Mutating an antibody Fv against a Streptomyces DeoR family transcriptional regulator

Target sequence: MSASTDRARIRTLLATVRREGGIWTTSRAQDVYRPLGIVQRGTARRDLALLAEHGHLVEVPGHDRTYRVNQARDAA

Starting Fv: VH: QVQLVQSGAEVKKPGASVKVSCKASGYTFTTYGITWVRQAPGQGLEWMGWILVNTGFINYAQRLQGRVTMTTDTSTSTAYMELRSLRSDDTAVYYCARMIYIFIGRGTILFDPWGQGTLVTVSS VL: DIQMTQSPSSLSASVGDRVTITCRASQSISSNLNWYQQKPGKAPKLLISAASNLQSGVPSRFSGSGSGTDFTLTISSLQPDDFATYYCQQVYSAPSTFGQGTKLEIK

Structure prediction before any mutation:
């Protein structure tokens, strides 16, 4: 899987997360990806984790692998 | 008035390539995707692939993988589809359409509007 | 890949008739189904999205229903302008796929 393909996929998830807001889980990210042809659950899981690593998402306190938009980064 | 206008008809020989253009107007080109669909004479519709203009995400139909390239030029609001190594069974009308991806409340994809179509004839 | 099967392949009907065209998916697609109308020599036109959402400018005699695997397009009172071929499309999972089409002829 090429780096440019990965970047376009992840940008698509981030754009959707920013537009929709709310709480993001692997299952919700899979619902974004499935119509676009991305079917692996692990891809959705890793992409959310990567967005959190880069500061676009923050993990919800007390909840494993559950995220919300990082308001400080996205407001800027 | 949202509009997609395609390049004119082409006649090609087997083994050649064709590149069809699709110029968009009446909307913000980068907000939506562009999809390509073809229709052989007397046949139904075959999805070829799509490109999300704002993110660069591309998905090609597997049976065309390796022969098709979809690109955009945002400075002219134009999408392109290139099909290489043409065969006689590639004879078809090629359509572009705006791809709308809606996830609010009801995730869906829809194609609206469509270009007028471009007839590509591949004959020896 | 998700196969879409339309019924009937063709039909003839008179102006004023109620016409029903069905579309069946090879697996559940929830409500991720669109209907298109195509007249000879013209591009397809979107009629209905998400199984039942009538598009702006489409006459109200058109309606769609269904969820899961079985979907229906209905024309409540057929008009001469409705002579066309109709296609369903699933957008649940790529590759997006179309039904084979239903050719509607006015008798």
């Amino acid at each position: 899987m090429s780096a440019s393909t990965d970047r376009a996929r992840i940008r698509t998830l981030l754009a959707t997360v920013r537009r929709e807001g709310g709480i993001w889980t692997t299952s919700r990210a899979q619902d974004v990806y499935r119509p676009l042809g991305i079917v692996q659950r692990g891809t959705a899981r890793r992409d959310l984790a990567l967005l959190a690593e880069h500061g676009h998402l923050v993990e919800v306190p007390g909840h494993d692998r559950t995220y919300r938009v990082n308001q400080a980064r996205d407001a800027a | 008035q949202v509009q997609l206008v395609q390049s004119g008809a082409e006649v090609k020989k087997p083994g050649a390539s064709v590149k069809v253009s699709c110029k968009a107007s009446g909307y913000t080109f980068t907000t939506y995707g562009i999809t390509w669909v073809r229709q052989a004479p007397g046949q139904g519709l075959e999805w070829m692939g799509w490109i999300l203009v704002n993110t660069g995400f591309i998905n090609y139909a597997q049976r065309l993988q390796g022969r098709v390239t979809m690109t955009t030029d945002t400075s002219t609001s134009t999408a392109y589809m290139e099909l290489r190594s043409l065969r006689s069974d590639d004879t078809a009308v090629y359509y572009c359409a705006r791809m709308i991806y809606i996830f609010i409340g009801r995730g869906t994809i829809l194609f609206d509007p469509w270009g007028q179509g471009t007839l590509v004839t591949v004959s020896s | 890949d998700i196969q879409m099967t339309q019924s009937p392949s063709s039909l003839s009907a008179s102006v004023g008739d109620r016409v029903t065209i069905t579309c069946r998916a090879s697996q559940s697609i929830s409500s991720n189904l669109n209907w298109y109308q195509q007249k000879p020599g013209k591009a397809p036109k979107l009629l209905i999205s998400a199984a039942s959402n009538l598009q702006s400018g489409v006459p109200s005699r058109f309606s769609g229903s269904g969820s899961g695997t079985d979907f229906t397009l209905t024309i409540s009172s057929l008009q001469p302008d409705d002579f066309a071929t109709y296609y369903c499309q699933q957008v649940y999972s790529a590759p997006s796929t179309f039904g084979q089409g239903t050719k509607l002829e006015i008798k």

Fv residues are marked HC (heavy chain) or LC (light chain) and numbered sequentially along each chain; unmarked residues are the target's. Every structure and binding change here came from a prediction model, and nothing was measured.

The site was mostly helical. Initially, HC Trp50, Leu52 and Phe57 gathered around the target's Leu36, HC Thr55 hydrogen-bonded to Arg11 and Thr12, and CDR-H3 reached Thr16, Glu20 and Val32. LC Tyr92 met Arg34, while LC Ala94 shared a backbone hydrogen bond with Pro35.

1. Per the model, HC I102V and I104T with LC S93R probably enhanced recognition of the target. LC Ser93 had only brushed Arg34 and Pro35, whereas the longer arginine packed against Val39, a plausible source of the gain. LC Tyr92 added a backbone hydrogen bond to Arg34. HC 102 stayed out of steady contact, and HC 104 lost its hold on Glu20. This mutant became the working design.

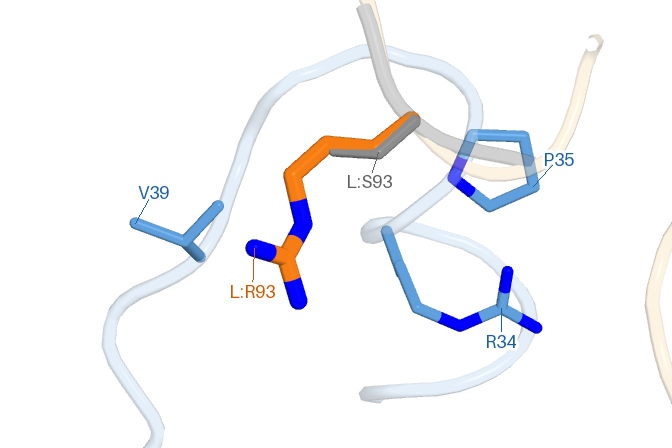
LC S93R near Arg34, Pro35 and Val39, with the old side chain gray, the new one orange and target residues blue. Each close-up shows one of several predicted models, with close polar atoms joined by dashes; the discussion ignores those that don't recur across predictions.

2. Carrying LC V91Q and A94T, the binder was predicted to bind worse than the working design. LC 91 still only grazed Pro35. The branched LC Thr94 lay against Gly37 without alanine's backbone bond to Pro35, and LC Arg93 left Val39. Those losses seemingly outweighed new packing by HC Tyr101.

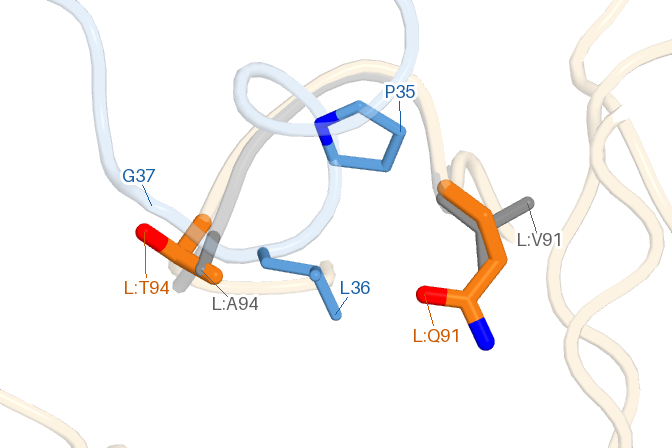
LC A94T and V91Q with Pro35, Leu36 and Gly37.

3. The mutant with HC Y101F, HC I109F and LC V91I was expected to bind far less tightly. Both phenylalanines added packing, HC 101 on Thr16 and Val32 and HC 109 on Leu36. However, HC Phe103 lost Thr16, LC Tyr92 lost its backbone bond to Arg34, and LC Arg93 came close to that same arginine, where the positive charges may have repelled.

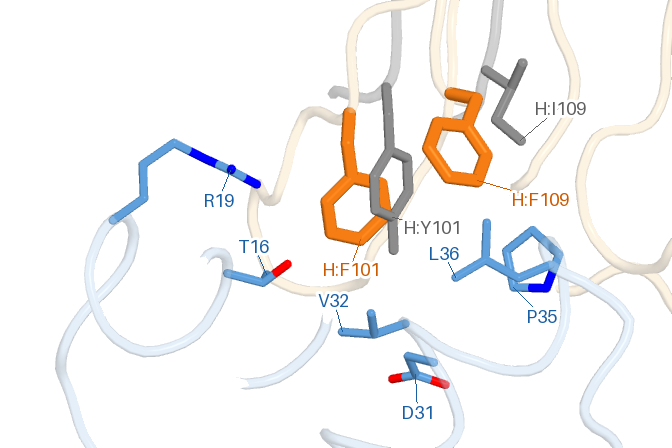
HC Y101F and I109F with Thr16, Val32, Pro35 and Leu36.

4. Introducing HC G56D, HC Y101L and LC R93N sharply lowered predicted affinity. Previously, HC Gly56 had skimmed Ala8, HC Tyr101 had skimmed Thr16 and Arg19, and LC Arg93 had rested on Val39. The model could not place this mutant reliably, so contacts could not explain the drop.

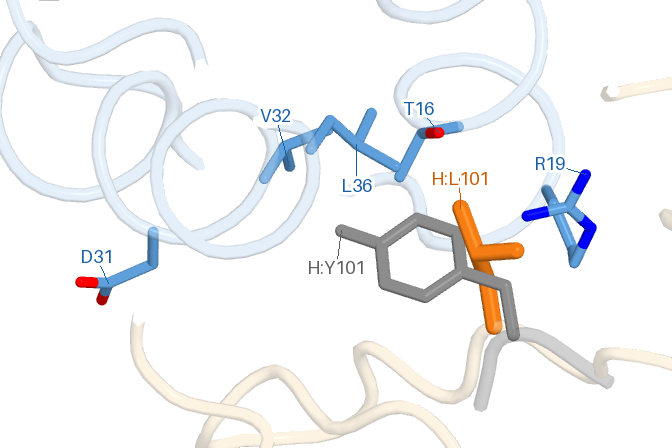
HC Y101L with Thr16, Arg19 and Val32.

5. By the model's estimate, HC Y101P and T104P with LC R93S severely impaired recognition. The prolines made only glancing contact, HC 101 with Arg19 and HC 104 with Glu20, and LC Ser93 sat against Arg34 instead of Val39. Proline restricts the backbone, so CDR-H3 strain was possible, as was a cost from giving up Val39.

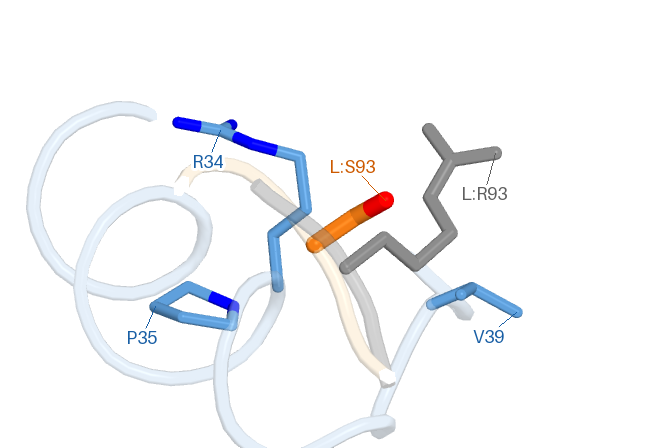
LC R93S with Arg34, Pro35 and Val39.

6. With HC Y101P and LC N32Y, the binder was predicted to bind better and became the working design. In CDR-L1, Asn32 had hardly reached Arg34, but tyrosine packed against it, and aromatic rings generally suit arginine's flat, charged end. HC Pro101 again just brushed Arg19, so that proline alone was unlikely to explain the previous mutant's drop.

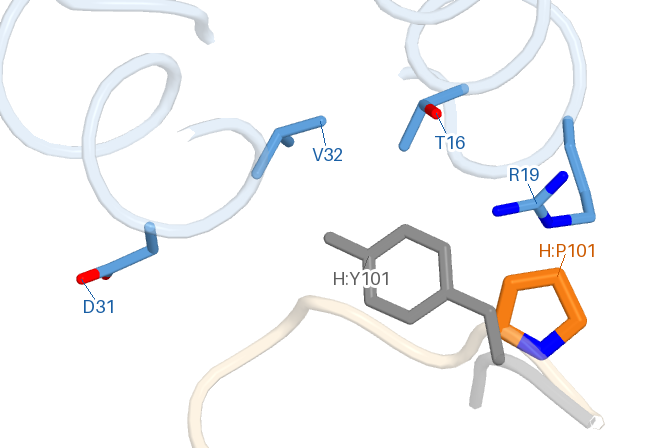
HC Y101P with Thr16, Arg19 and Val32.

7. The mutant combining HC G56R, HC F103Y and LC S96T was expected to bind about as well as the working design, which stayed unchanged. HC Phe103 had packed on Thr16, Val32 and Leu36, while tyrosine found no steady partner. HC Arg56 only grazed Ala8 and Arg11, and LC 96 made no lasting contact. The contacts did not explain why the lost packing cost so little.

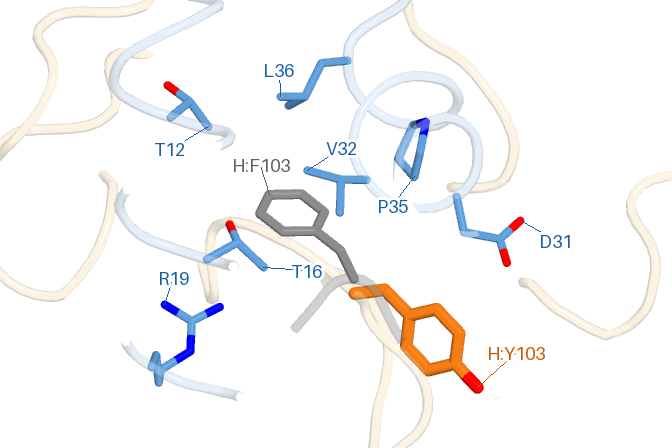
HC F103Y with Thr16, Val32 and Leu36.

8. Introducing just HC G56R and LC S96T kept predicted affinity about level, and neither was retained. HC Arg56 again skimmed Ala8 and Arg11, with LC Thr96 uninvolved. Comparison with mutant 7 suggested that HC F103Y was roughly neutral in this background.

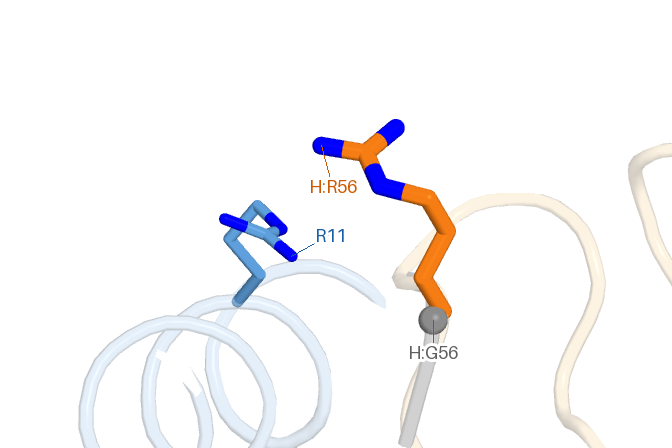
HC G56R beside Arg11.

9. Per the model, HC F57Y with LC Y32F and R93L probably impaired recognition. HC Tyr57 preserved the packing on Ala8, Arg9, Leu36 and Ile38 and added a hydrogen bond to Leu36's backbone. That made the light chain the likelier cause: without its hydroxyl, LC 32 scarcely reached Arg34, and LC Leu93 traded Val39 for Arg34.

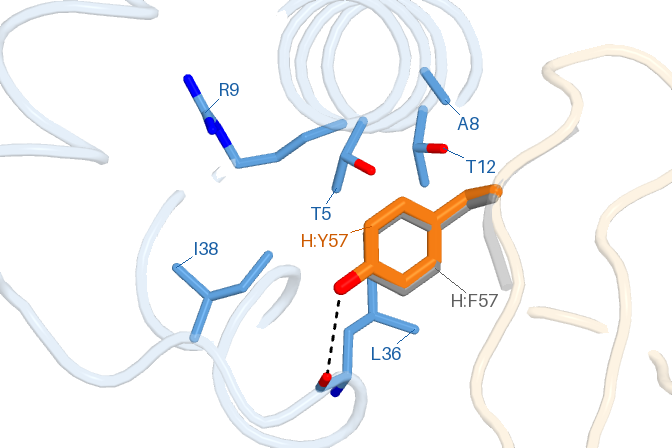
HC F57Y with Ala8, Arg9, Leu36 and Ile38.

10. Carrying HC G56R, HC F103Y and LC V91T, the binder was predicted to bind far worse. HC Tyr103 lay on Thr16 and Arg19, leaving Val32 and Leu36, while HC 56 and LC 91 stayed peripheral. HC Asn59 lost its hydrogen bond to Leu36, LC Ala94 its packing there, and LC Tyr32 its packing on Arg34. The combination apparently loosened the grip on this whole stretch.

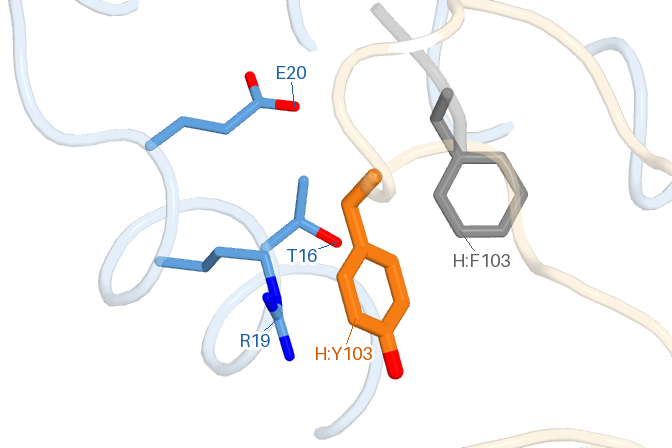
HC F103Y with Thr16, Arg19 and Glu20, the old binder laid onto the new pose.

11. The HC L52R, T55R and F57V mutant was expected to bind much less tightly, and no dependable pose emerged. The original CDR-H2 residues had covered Leu36 and Ile38 and hydrogen-bonded to Arg11 and Thr12. Shrinking the ring and adding positive charge beside an arginine-rich helix plausibly undid that fit.

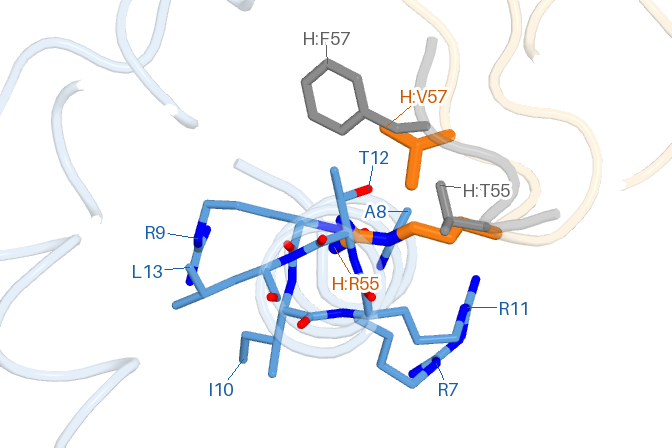
HC T55R and F57V with Ala8, Arg9, Arg11 and Thr12, the mutant laid onto the earlier design's pose.

12. Introducing HC I100T, HC F103Y and LC V91T raised predicted affinity, giving a new working design. HC Tyr103 moved to Arg19, and HC Val102 took over Val32 and Leu36 while forming a backbone hydrogen bond to Arg19. HC Thr104 now engaged Glu20 and Arg28. LC 91 still just brushed Pro35, and HC 100 had no steady contact before or after. Since mutant 10 differed only at HC 56 and 100, HC Thr100 may have helped indirectly by reshaping CDR-H3.

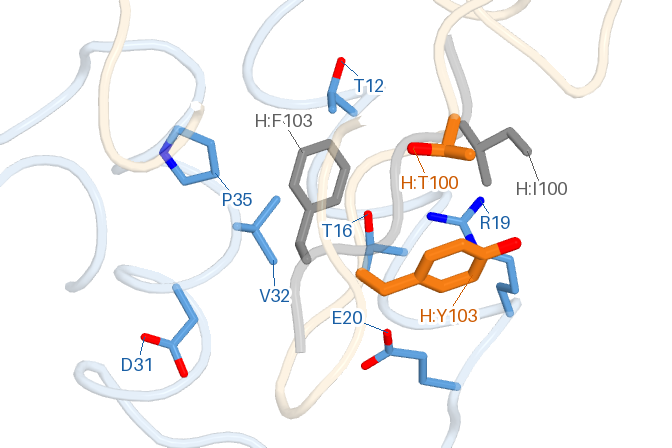
HC F103Y and I100T with Thr16, Arg19, Glu20 and Val32.

13. According to the model, HC T55E and T104S with LC R93S probably weakened recognition. HC Glu55 reached Ala15 but lost threonine's hydrogen bond to Thr12. HC Ser104, a methyl group smaller, kept its hydrogen bonds but no longer packed on Glu20 or Asp31. LC Ser93 exchanged Val39 for a bond to Arg34's backbone, and LC Tyr32 slipped off Arg34. Any of these could have contributed.

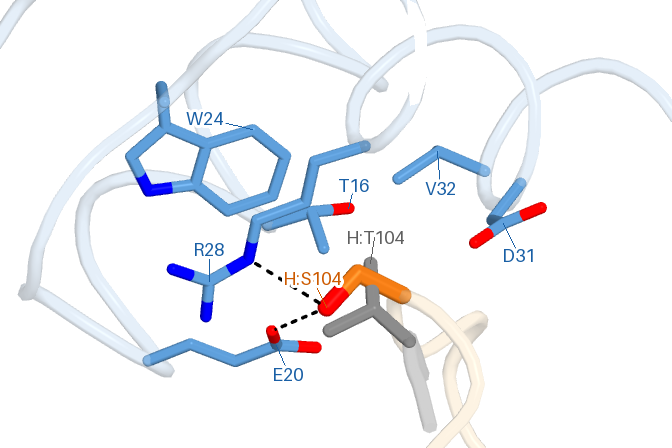
HC T104S with Glu20, Trp24, Arg28 and Asp31.

14. With HC N59L, HC V102K and LC A94Y, the binder was predicted to bind far worse, and its placement was uncertain. All the replaced residues had contacted Leu36. Leucine could not supply asparagine's side-chain hydrogen bond, lysine put charge where valine had met a hydrophobic patch, and tyrosine may have been too bulky near Pro35.

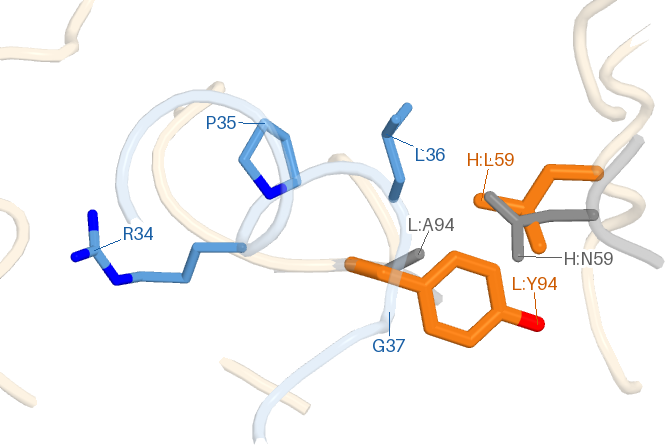
LC A94Y and HC N59L with Pro35, Leu36 and Gly37.

15. The mutant with HC T104N and LC A94V was expected to bind less tightly. LC Val94 preserved alanine's contacts with Pro35 and Leu36. HC Asn104 kept its backbone bond and packing with Glu20, but lost threonine's side-chain hydrogen bonds and its packing on Trp24, Arg28 and Asp31, making it the likelier cause.

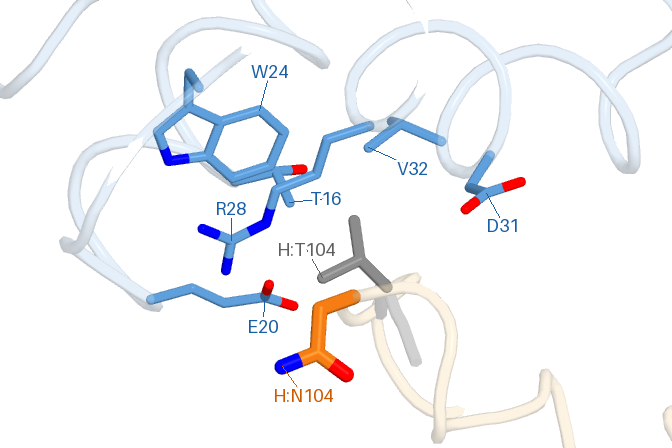
HC T104N with Glu20, Trp24, Arg28 and Asp31.

The best design was mutant 12, predicted to bind far better than the start, with a confidently modelled interface. It carried HC I100T, Y101P, I102V, F103Y and I104T, plus LC N32Y, V91T and S93R.

Final Fv: VH: QVQLVQSGAEVKKPGASVKVSCKASGYTFTTYGITWVRQAPGQGLEWMGWILVNTGFINYAQRLQGRVTMTTDTSTSTAYMELRSLRSDDTAVYYCARMTPVYTGRGTILFDPWGQGTLVTVSS VL: DIQMTQSPSSLSASVGDRVTITCRASQSISSYLNWYQQKPGKAPKLLISAASNLQSGVPSRFSGSGSGTDFTLTISSLQPDDFATYYCQQTYRAPSTFGQGTKLEIK

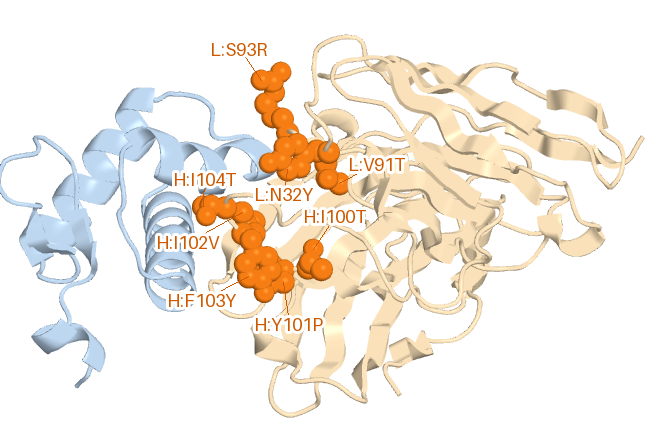
The whole final complex, with the target pale blue, the binder pale orange and side chains that differ from the start as orange spheres.

Because mutations came in groups, individual preferences remained inferences. The predictions favored hydrophobic cover for Leu36 from HC Trp50, Leu52, Phe57 and Val102, with HC Asn59 bonding to its backbone. They favored threonine's compact shape and hydroxyl at HC 55, facing Arg11 and Thr12, and at HC 104, facing Glu20 and Arg28. Tyrosines suited the target's arginines, with LC 32 and 92 on Arg34 and HC 103 on Arg19 in the final loop. A long LC Arg93 reached Val39, and a small LC Ala94 fitted beside Pro35.

The combinations to avoid, by these predictions, were those that put charge into the Leu36 patch or at HC 55, enlarged LC 94, or replaced HC Thr104 or LC Arg93.